Minibinder variants against the Bartonella quintana ATP synthase epsilon chain

Target, the ATP synthase epsilon chain of Bartonella quintana: MENKRVEHFLFELVSPEKLVFSEQVISVVIPSASGALTVMAHHEPLVASIVLGSVRVLTSSGEKLFAVCRGVANITSSGCSLLVEKVVAVEHLSFDVLEQQISQVRATLEGDSDDRISHKVQDFFHQLTNADGVLTEA

Starting binder: SDEEDDVELQLLVIILMRDQALKIIYKKYKKFKKLVKDESDEDKKLYDKLFKILMEQISKFYEKAMEKVIKENQ

Co-folded model of the target and the binder:
Amino acid sequence: MENKRVEHFLFELVSPEKLVFSEQVISVVIPSASGALTVMAHHEPLVASIVLGSVRVLTSSGEKLFAVCRGVANITSSGCSLLVEKVVAVEHLSFDVLEQQISQVRATLEGDSDDRISHKVQDFFHQLTNADGVLTEA
Amino acid sequence: SDEEDDVELQLLVIILMRDQALKIIYKKYKKFKKLVKDESDEDKKLYDKLFKILMEQISKFYEKAMEKVIKENQ
């Protein structure tokens, strides 16, 4: 693939209280009444009803995720505006929270195993909770 | 109603967090399977069982969180 720029468009997410998100984005998937709708640059003009669901936004720096209820999407030549009655940004799950959840399962399984199986269980959870294992050395 | 919408939105957030957790675990397990591909069939079966239990237990954390939201709003 040659050096090809990824086209962007303006996406804005608005609640009655504030402008929640406003950035140049690569794509957005919105929960329209007729099903999930993917919007990219140069999408034809459209007005769509929004139902309870997730909004997935792809930016050059990564994905963002929002939970929304009832609203309207307005797609025009200037971009896409999503007006919703309620919205919550969905945080990326922290590794500490996930590791804590995994640790509880590990404790139960290690307690019920014989010596050989317990070593295999320990290895399983060790490998699963380390990012790559290589980066754990001083 | 607004109250019902708030509950549905809270439940949706919990579902999305669960999906994130399961996706991370699944990706790590795929890498783990490559590391243990030459181990015995017995050991590989053990690992698949552990993975399944882990996925089920993680899902249960989120199911309990959803049940709490529903009960608190009855």

All structures and binding effects described here are predicted by computation, not measured in a laboratory.

1. With K28->R and L54->V in the starting binder, computed binding goes up. On binder helix 1, R28 keeps the lysine's contact with target L128 and adds a hydrogen bond to its backbone. On helix 2, the smaller V54 leaves target I102 and V105 for F124 and L128, while still touching F125. Either replacement could be responsible, and both are carried forward in the new parent.

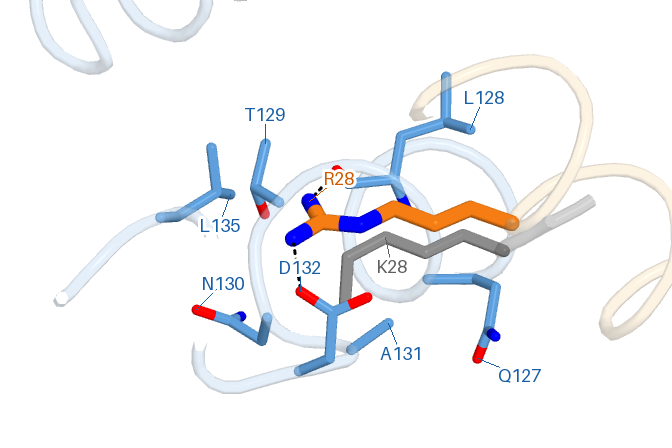
K28->R near target Q127, L128 and T129, with the old side chain gray, the new one orange and target residues blue. Only one of the repeated predictions is pictured each time, with dashes for its possible hydrogen bonds; some don't hold up in repeat predictions, and the text doesn't count them.

2. E8->L, Q20->W and D43->Q together leave computed binding about level. Binder L8 touches target L52 as the glutamate does, and W20 spreads across target L93, S94, F95 and L98, where the glutamine makes little contact. Q43 stays against target K120 but cannot form the salt bridge. Gains and losses may cancel, and the parent is kept.

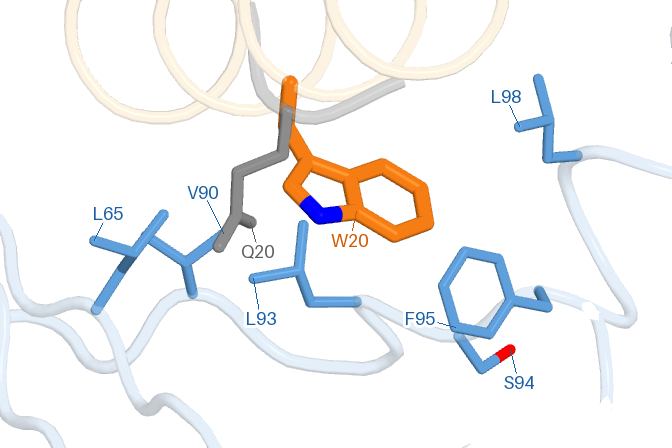
Q20->W beside target L93, S94, F95 and L98.

3. D5->Y makes no appreciable difference to computed binding. Near the start of binder helix 1, a salt bridge to target R70 gives way to a hydrogen bond and packing with the same arginine, and a negative charge is removed from beside target E85. The exchange appears even, so the parent retains D5.

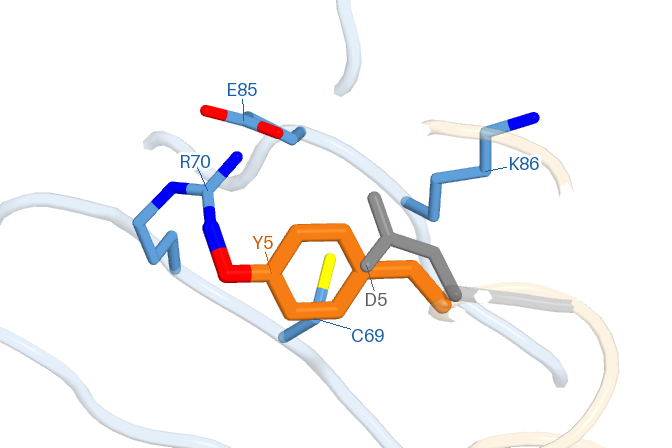
D5->Y with target C69, R70, E85 and K86.

4. Computed binding holds steady with K31->H. Lysine and histidine alike only graze target Q127 from this position late in binder helix 1, which suggests that neither contributes much. The replacement is not kept.

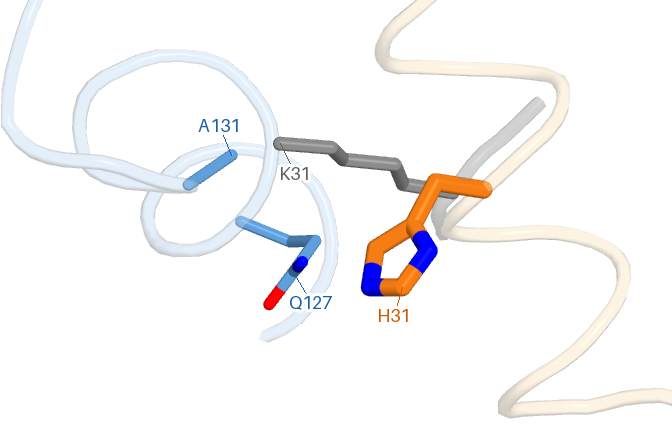
K31->H near target Q127 and A131.

5. A variant combining D48->K, Q57->N and F61->Y matches the parent in computed binding and is set aside. All three lie on binder helix 2, where position 48 has no lasting target contact with either charge. The shorter N57 still touches target V105 but loses the hydrogen bonds to Q101 and Q104. Y61 covers target V97 and Q101 as the phenylalanine does.

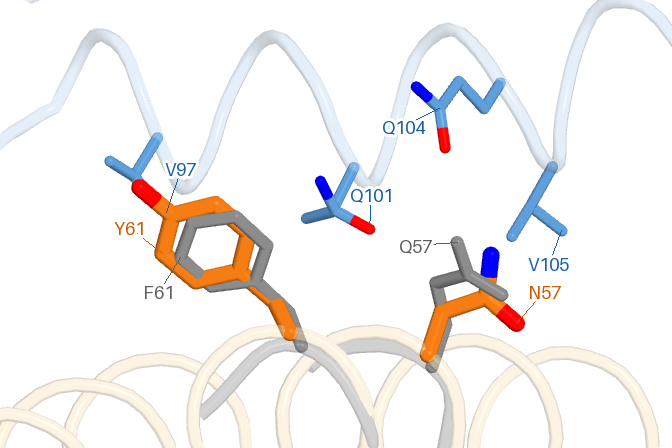
Q57->N and F61->Y with target V97, Q101, Q104 and V105.

6. When A21->V, R28->N and V54->W are combined, computed binding goes down. Binder V21 still meets target L93, and N28 preserves the hydrogen bond to the backbone of target L128. W54 reaches much further than valine, adding target L98, Q101, I102, V105 and T129. The indole may crowd the space between the helices despite these extra contacts, though it is not tested alone. The parent stands.

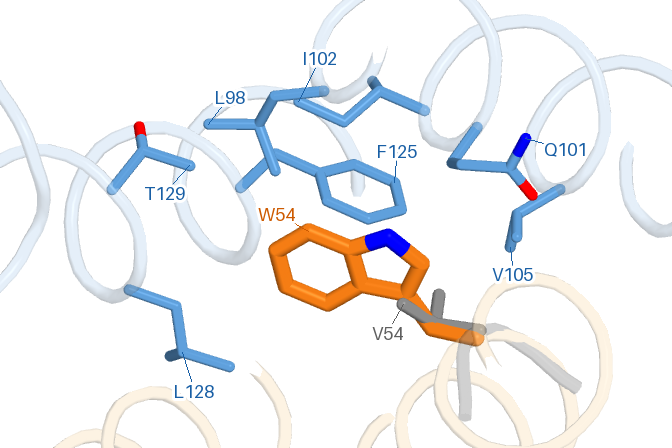
V54->W among target L98, I102, V105, F125 and L128.

7. D2->E with L46->W also sends computed binding down. Binder E2 keeps the salt bridge and backbone hydrogen bond to target K86, while W46 on helix 2 rests against target I117 and V121. Nearby, binder D43 loses its packing against target K120, and binder L50 loses target V121. The tryptophan may be displacing its neighbors, but the two effects cannot be separated. Neither replacement is kept.

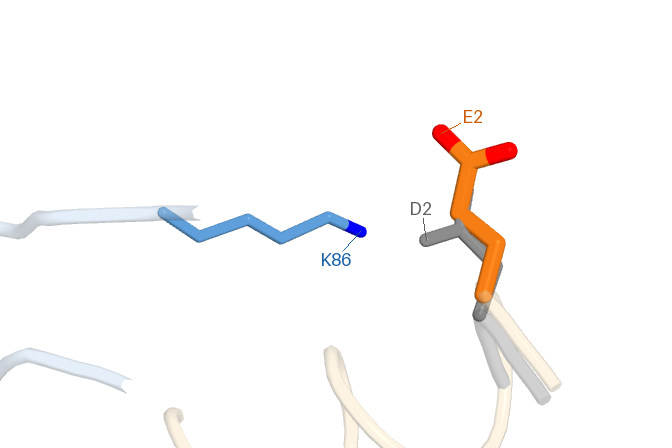
D2->E beside target K86.

8. With F32->Q, F51->N and V54->W, computed binding goes down sharply. Two binder rings that touch target F124 become amides: Q32 stays in contact and adds a hydrogen bond to target Q127, whereas N51 scarcely reaches F124. W54 again brings bulk against target I102 and V105, and binder R28 loses its hold on target L128. A more polar setting for F124, together with crowding, is a plausible cause. The variant is dropped.

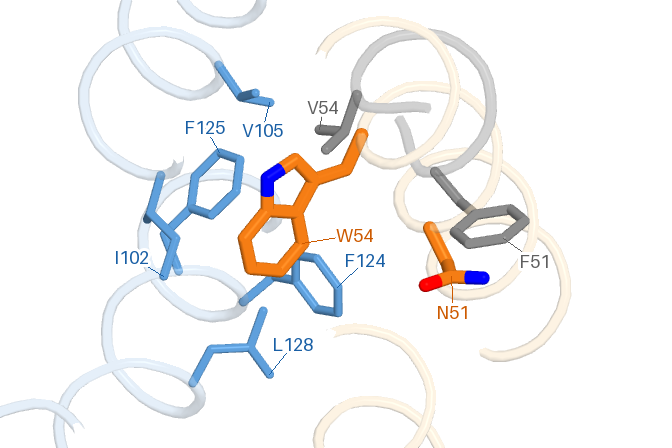
V54->W and F51->N with target I102, V105, F124, F125 and L128.

9. On its own, Q57->N takes computed binding down, and the parent keeps Q57. One methylene shorter, the asparagine still touches target V105 but gives up packing on Q101 and the hydrogen bonds to Q101 and Q104, so reach may matter here. The same replacement carries no net cost in variant 5. Its companions there may compensate, although the contacts do not show how.

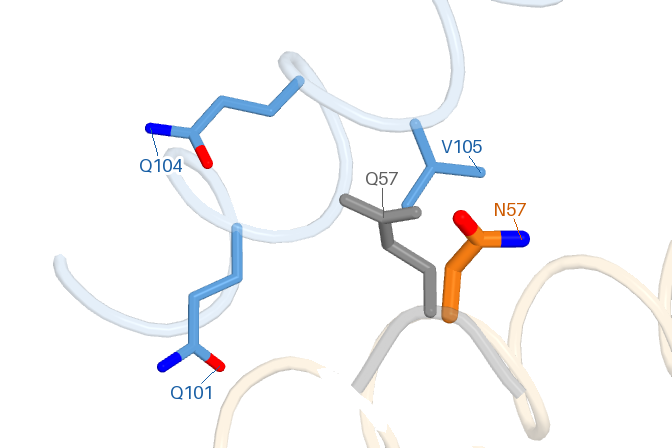
Q57->N facing target Q101, Q104 and V105.

10. R28->K, F32->Y and Q57->V yield much the same computed binding as the parent, which is retained. Binder K28 touches target F95 and L128, and its hydrogen bond goes to the backbone of N130. Y32 keeps a ring on target F124 and adds a hydrogen bond to D123. V57 packs against target Q101 and I102 with no polar group, suggesting that the glutamine's hydrogen bonds are dispensable in this combination.

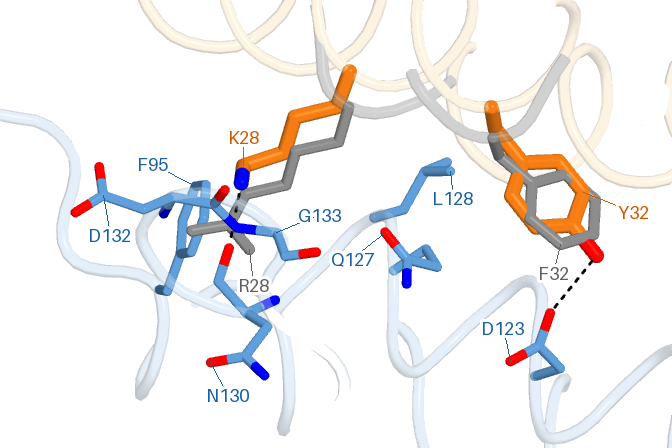
R28->K and F32->Y with target F95, D123, Q127, L128 and N130.

11. Computed binding goes down for the variant carrying Y29->W, V54->I and F61->S. Binder W29 remains on target F124, while I54 trades target F124 and F125 for I102 and V105. S61 makes a hydrogen bond to target Q101 but lacks the ring that covers V97 and Q101. Lost aromatic packing or a poorer fit at position 54 could explain the result, and none of the three is kept.

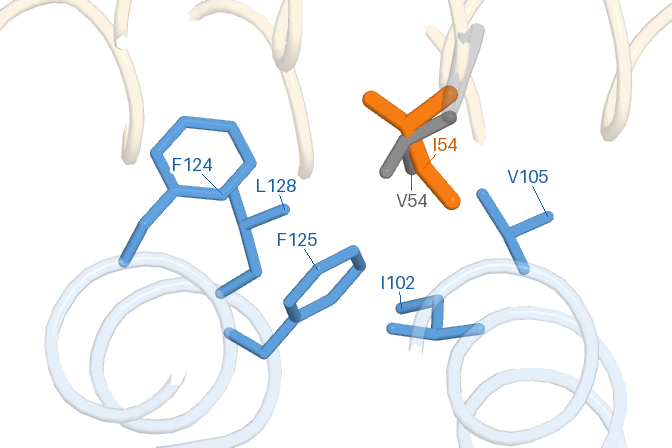
V54->I among target I102, V105, F124, F125 and L128.

12. D5->T, D6->Y and F32->L bring computed binding down. The start of binder helix 1 loses two negative charges and their salt bridges to target R70 and K86. T5 still forms a hydrogen bond to R70, but Y6 finds no stable partner. L32 stays against target F124 and Q127 without an aromatic face. The cost may come from the charges, the ring or both, and the parent is unchanged.

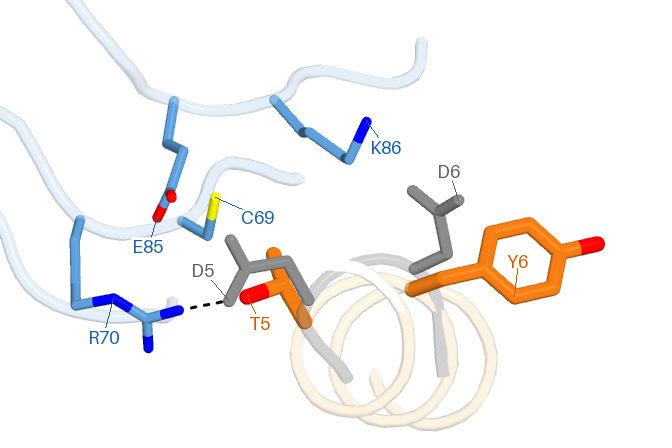
D5->T and D6->Y near target C69, R70, E85 and K86.

13. Under D2->W, Q20->I and L50->T, computed binding goes far down. The binder shifts on the target, with W2 losing the aspartate's links to target K86 and I20 meeting target F95. On helix 2, the smaller, more polar T50 leaves target V121 and touches F124 and F125. Weakening both a charged and a hydrophobic contact may permit the shift, but no single cause is established. The variant is discarded.

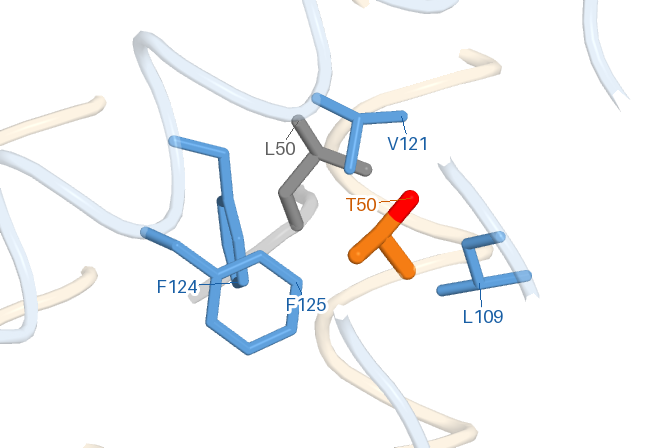
L50->T with target L109, V121, F124 and F125.

14. K33->M paired with F61->Y leaves computed binding essentially where it is. Binder position 33 makes no consistent target contact either way. Y61 keeps the packing against target V97 and Q101, as in variant 5, so either ring seems acceptable there. The parent stays.

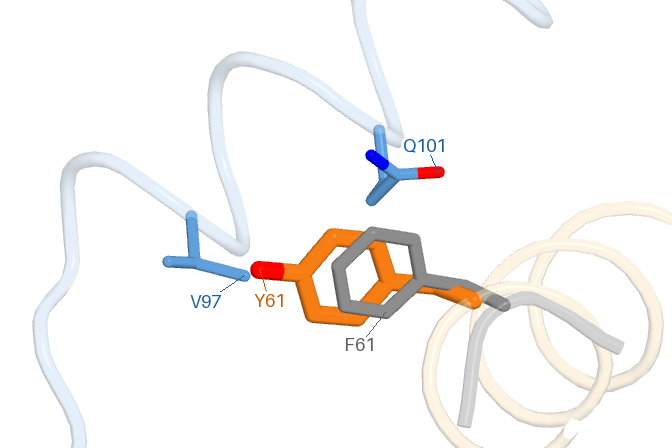
F61->Y beside target V97 and Q101.

15. After R28->A, computed binding is about unchanged. The alanine loses both the packing and the backbone hydrogen bond at target L128, touching V134 instead. The arginine's contacts therefore seem to matter little, which points to L54->V as the likelier source of the gain in variant 1. R28 remains in the parent.

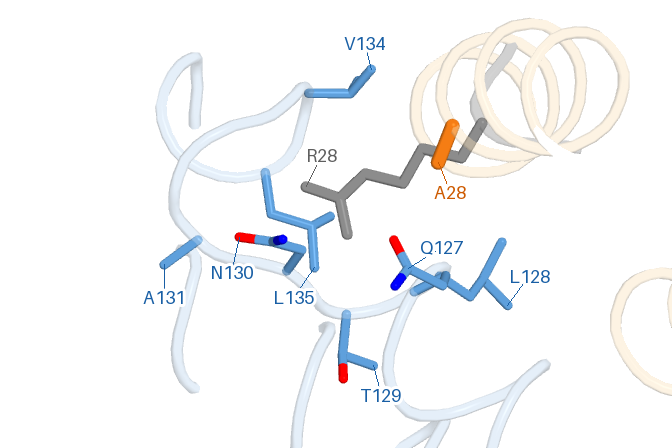
R28->A near target L128, A131, V134 and L135.

16. M17->H alone moves computed binding up. In the middle of binder helix 1, methionine only brushes target V90 and L93, whereas histidine packs against L93 and F95 and forms a hydrogen bond to the backbone of S94. Binder Q20 and A21 also come against target F95. A compact ring with polar nitrogens appears to suit this loop, which offers both hydrophobic side chains and accessible backbone. The gain comes even though binder D2 loses its links to target K86, and this variant becomes the parent.

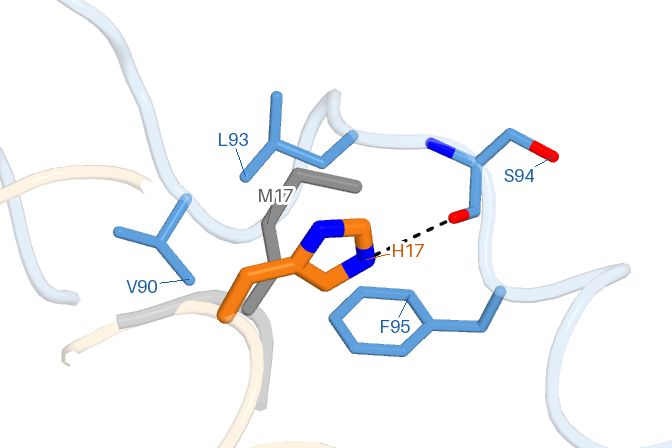
M17->H with target V90, L93, S94 and F95.

17. With A21->G, I53->M and Q57->E, computed binding goes up slightly. Binder G21 largely withdraws from target F95 and L98, while the longer, flexible M53 keeps target L109 and adds V105. E57 has the glutamine's length and retains its packing on target Q101 and V105, though not its hydrogen bonds. Binder V54 also gains V105, so closer packing there may help. No replacement is isolated, and all three pass into the new parent.

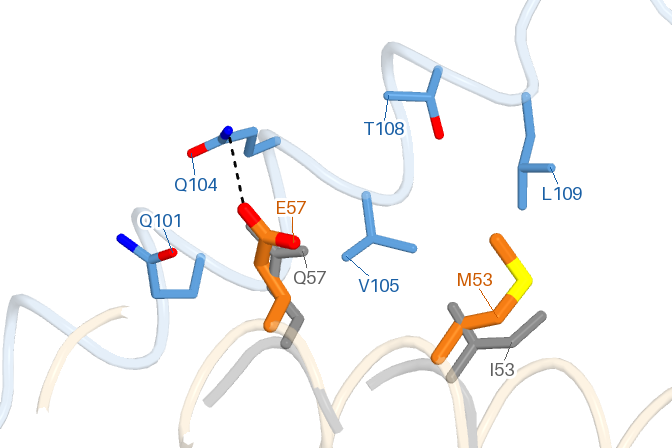
Q57->E and I53->M along target Q101, Q104, V105 and L109.

18. Restoring the original lysine by R28->K has little effect on computed binding. K28 loses the salt bridge to target E99 and the hydrogen bond to L128, but packs against target L128, L135 and E137. Binder E57 also slips off target Q101 without evident cost. Position 28 again looks tolerant, and the parent keeps its arginine.

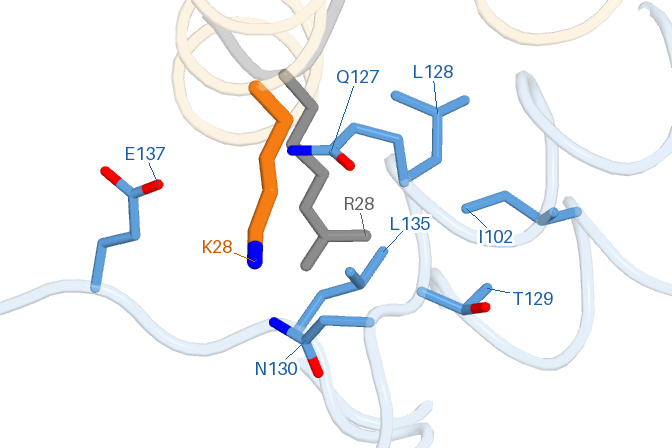
R28->K near target L128, L135 and E137.

19. Tested singly, E8->L leaves computed binding flat and is not adopted. Although leucine looks like a natural partner for target L52, it makes only glancing contact where the glutamate packs against that residue. Added hydrophobicity seems to offer nothing at this spot on binder helix 1, consistent with variant 2.

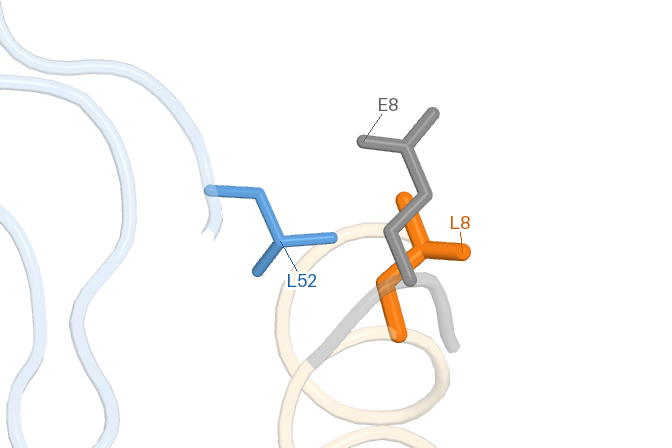
E8->L beside target L52.

The best design overall is variant 17, which carries M17->H, A21->G, K28->R, I53->M, L54->V and Q57->E. Its computed binding is far above that of the starting binder, and its interface is predicted with confidence.

Final binder: SDEEDDVELQLLVIILHRDQGLKIIYKRYKKFKKLVKDESDEDKKLYDKLFKMVMEEISKFYEKAMEKVIKENQ

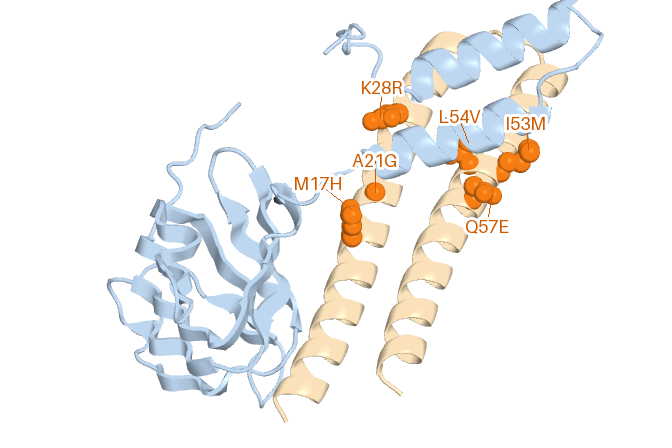
The final complex, with the target pale blue, the binder pale orange and side chains that differ from the start as orange spheres.

The predictions favor a binder that covers two mostly hydrophobic regions of this target and engages the loop between them. On binder helix 1, L9, L12, V13 and L16 lie over target L52, A67, V88 and V90, though none of these binder positions is varied. Histidine at binder position 17 gives the only gain traced to a single replacement, combining packing with a backbone hydrogen bond in the target's L93 to F95 loop.

Against the target's helices, the predictions favor aromatic rings at binder positions 32 and 51 and leucine at 50, all around target F124. They also favor a small hydrophobic residue such as valine at 54, and phenylalanine or tyrosine at 61 over target V97 and Q101, with methionine at 53 a possible small help. These preferences are inferred from combined replacements. Binder position 57 accepts glutamine, glutamate or valine in the combinations tried, while asparagine alone lowers computed binding. Acidic residues at the start of binder helix 1 complement target R70 and K86, although individual salt bridges can be spared, and binder positions 8, 28, 31 and 33 tolerate change.

The predictions argue against tryptophan at binder position 54 and perhaps 46, against small polar residues at 50, 51 or 61, and against removing the ring at 32 or the charges at 5 and 6 together. Each of these appears only in variants with lower computed binding, always alongside other replacements. A larger side chain that touches more of the target does not reliably raise predicted binding, and a close fit appears to matter more.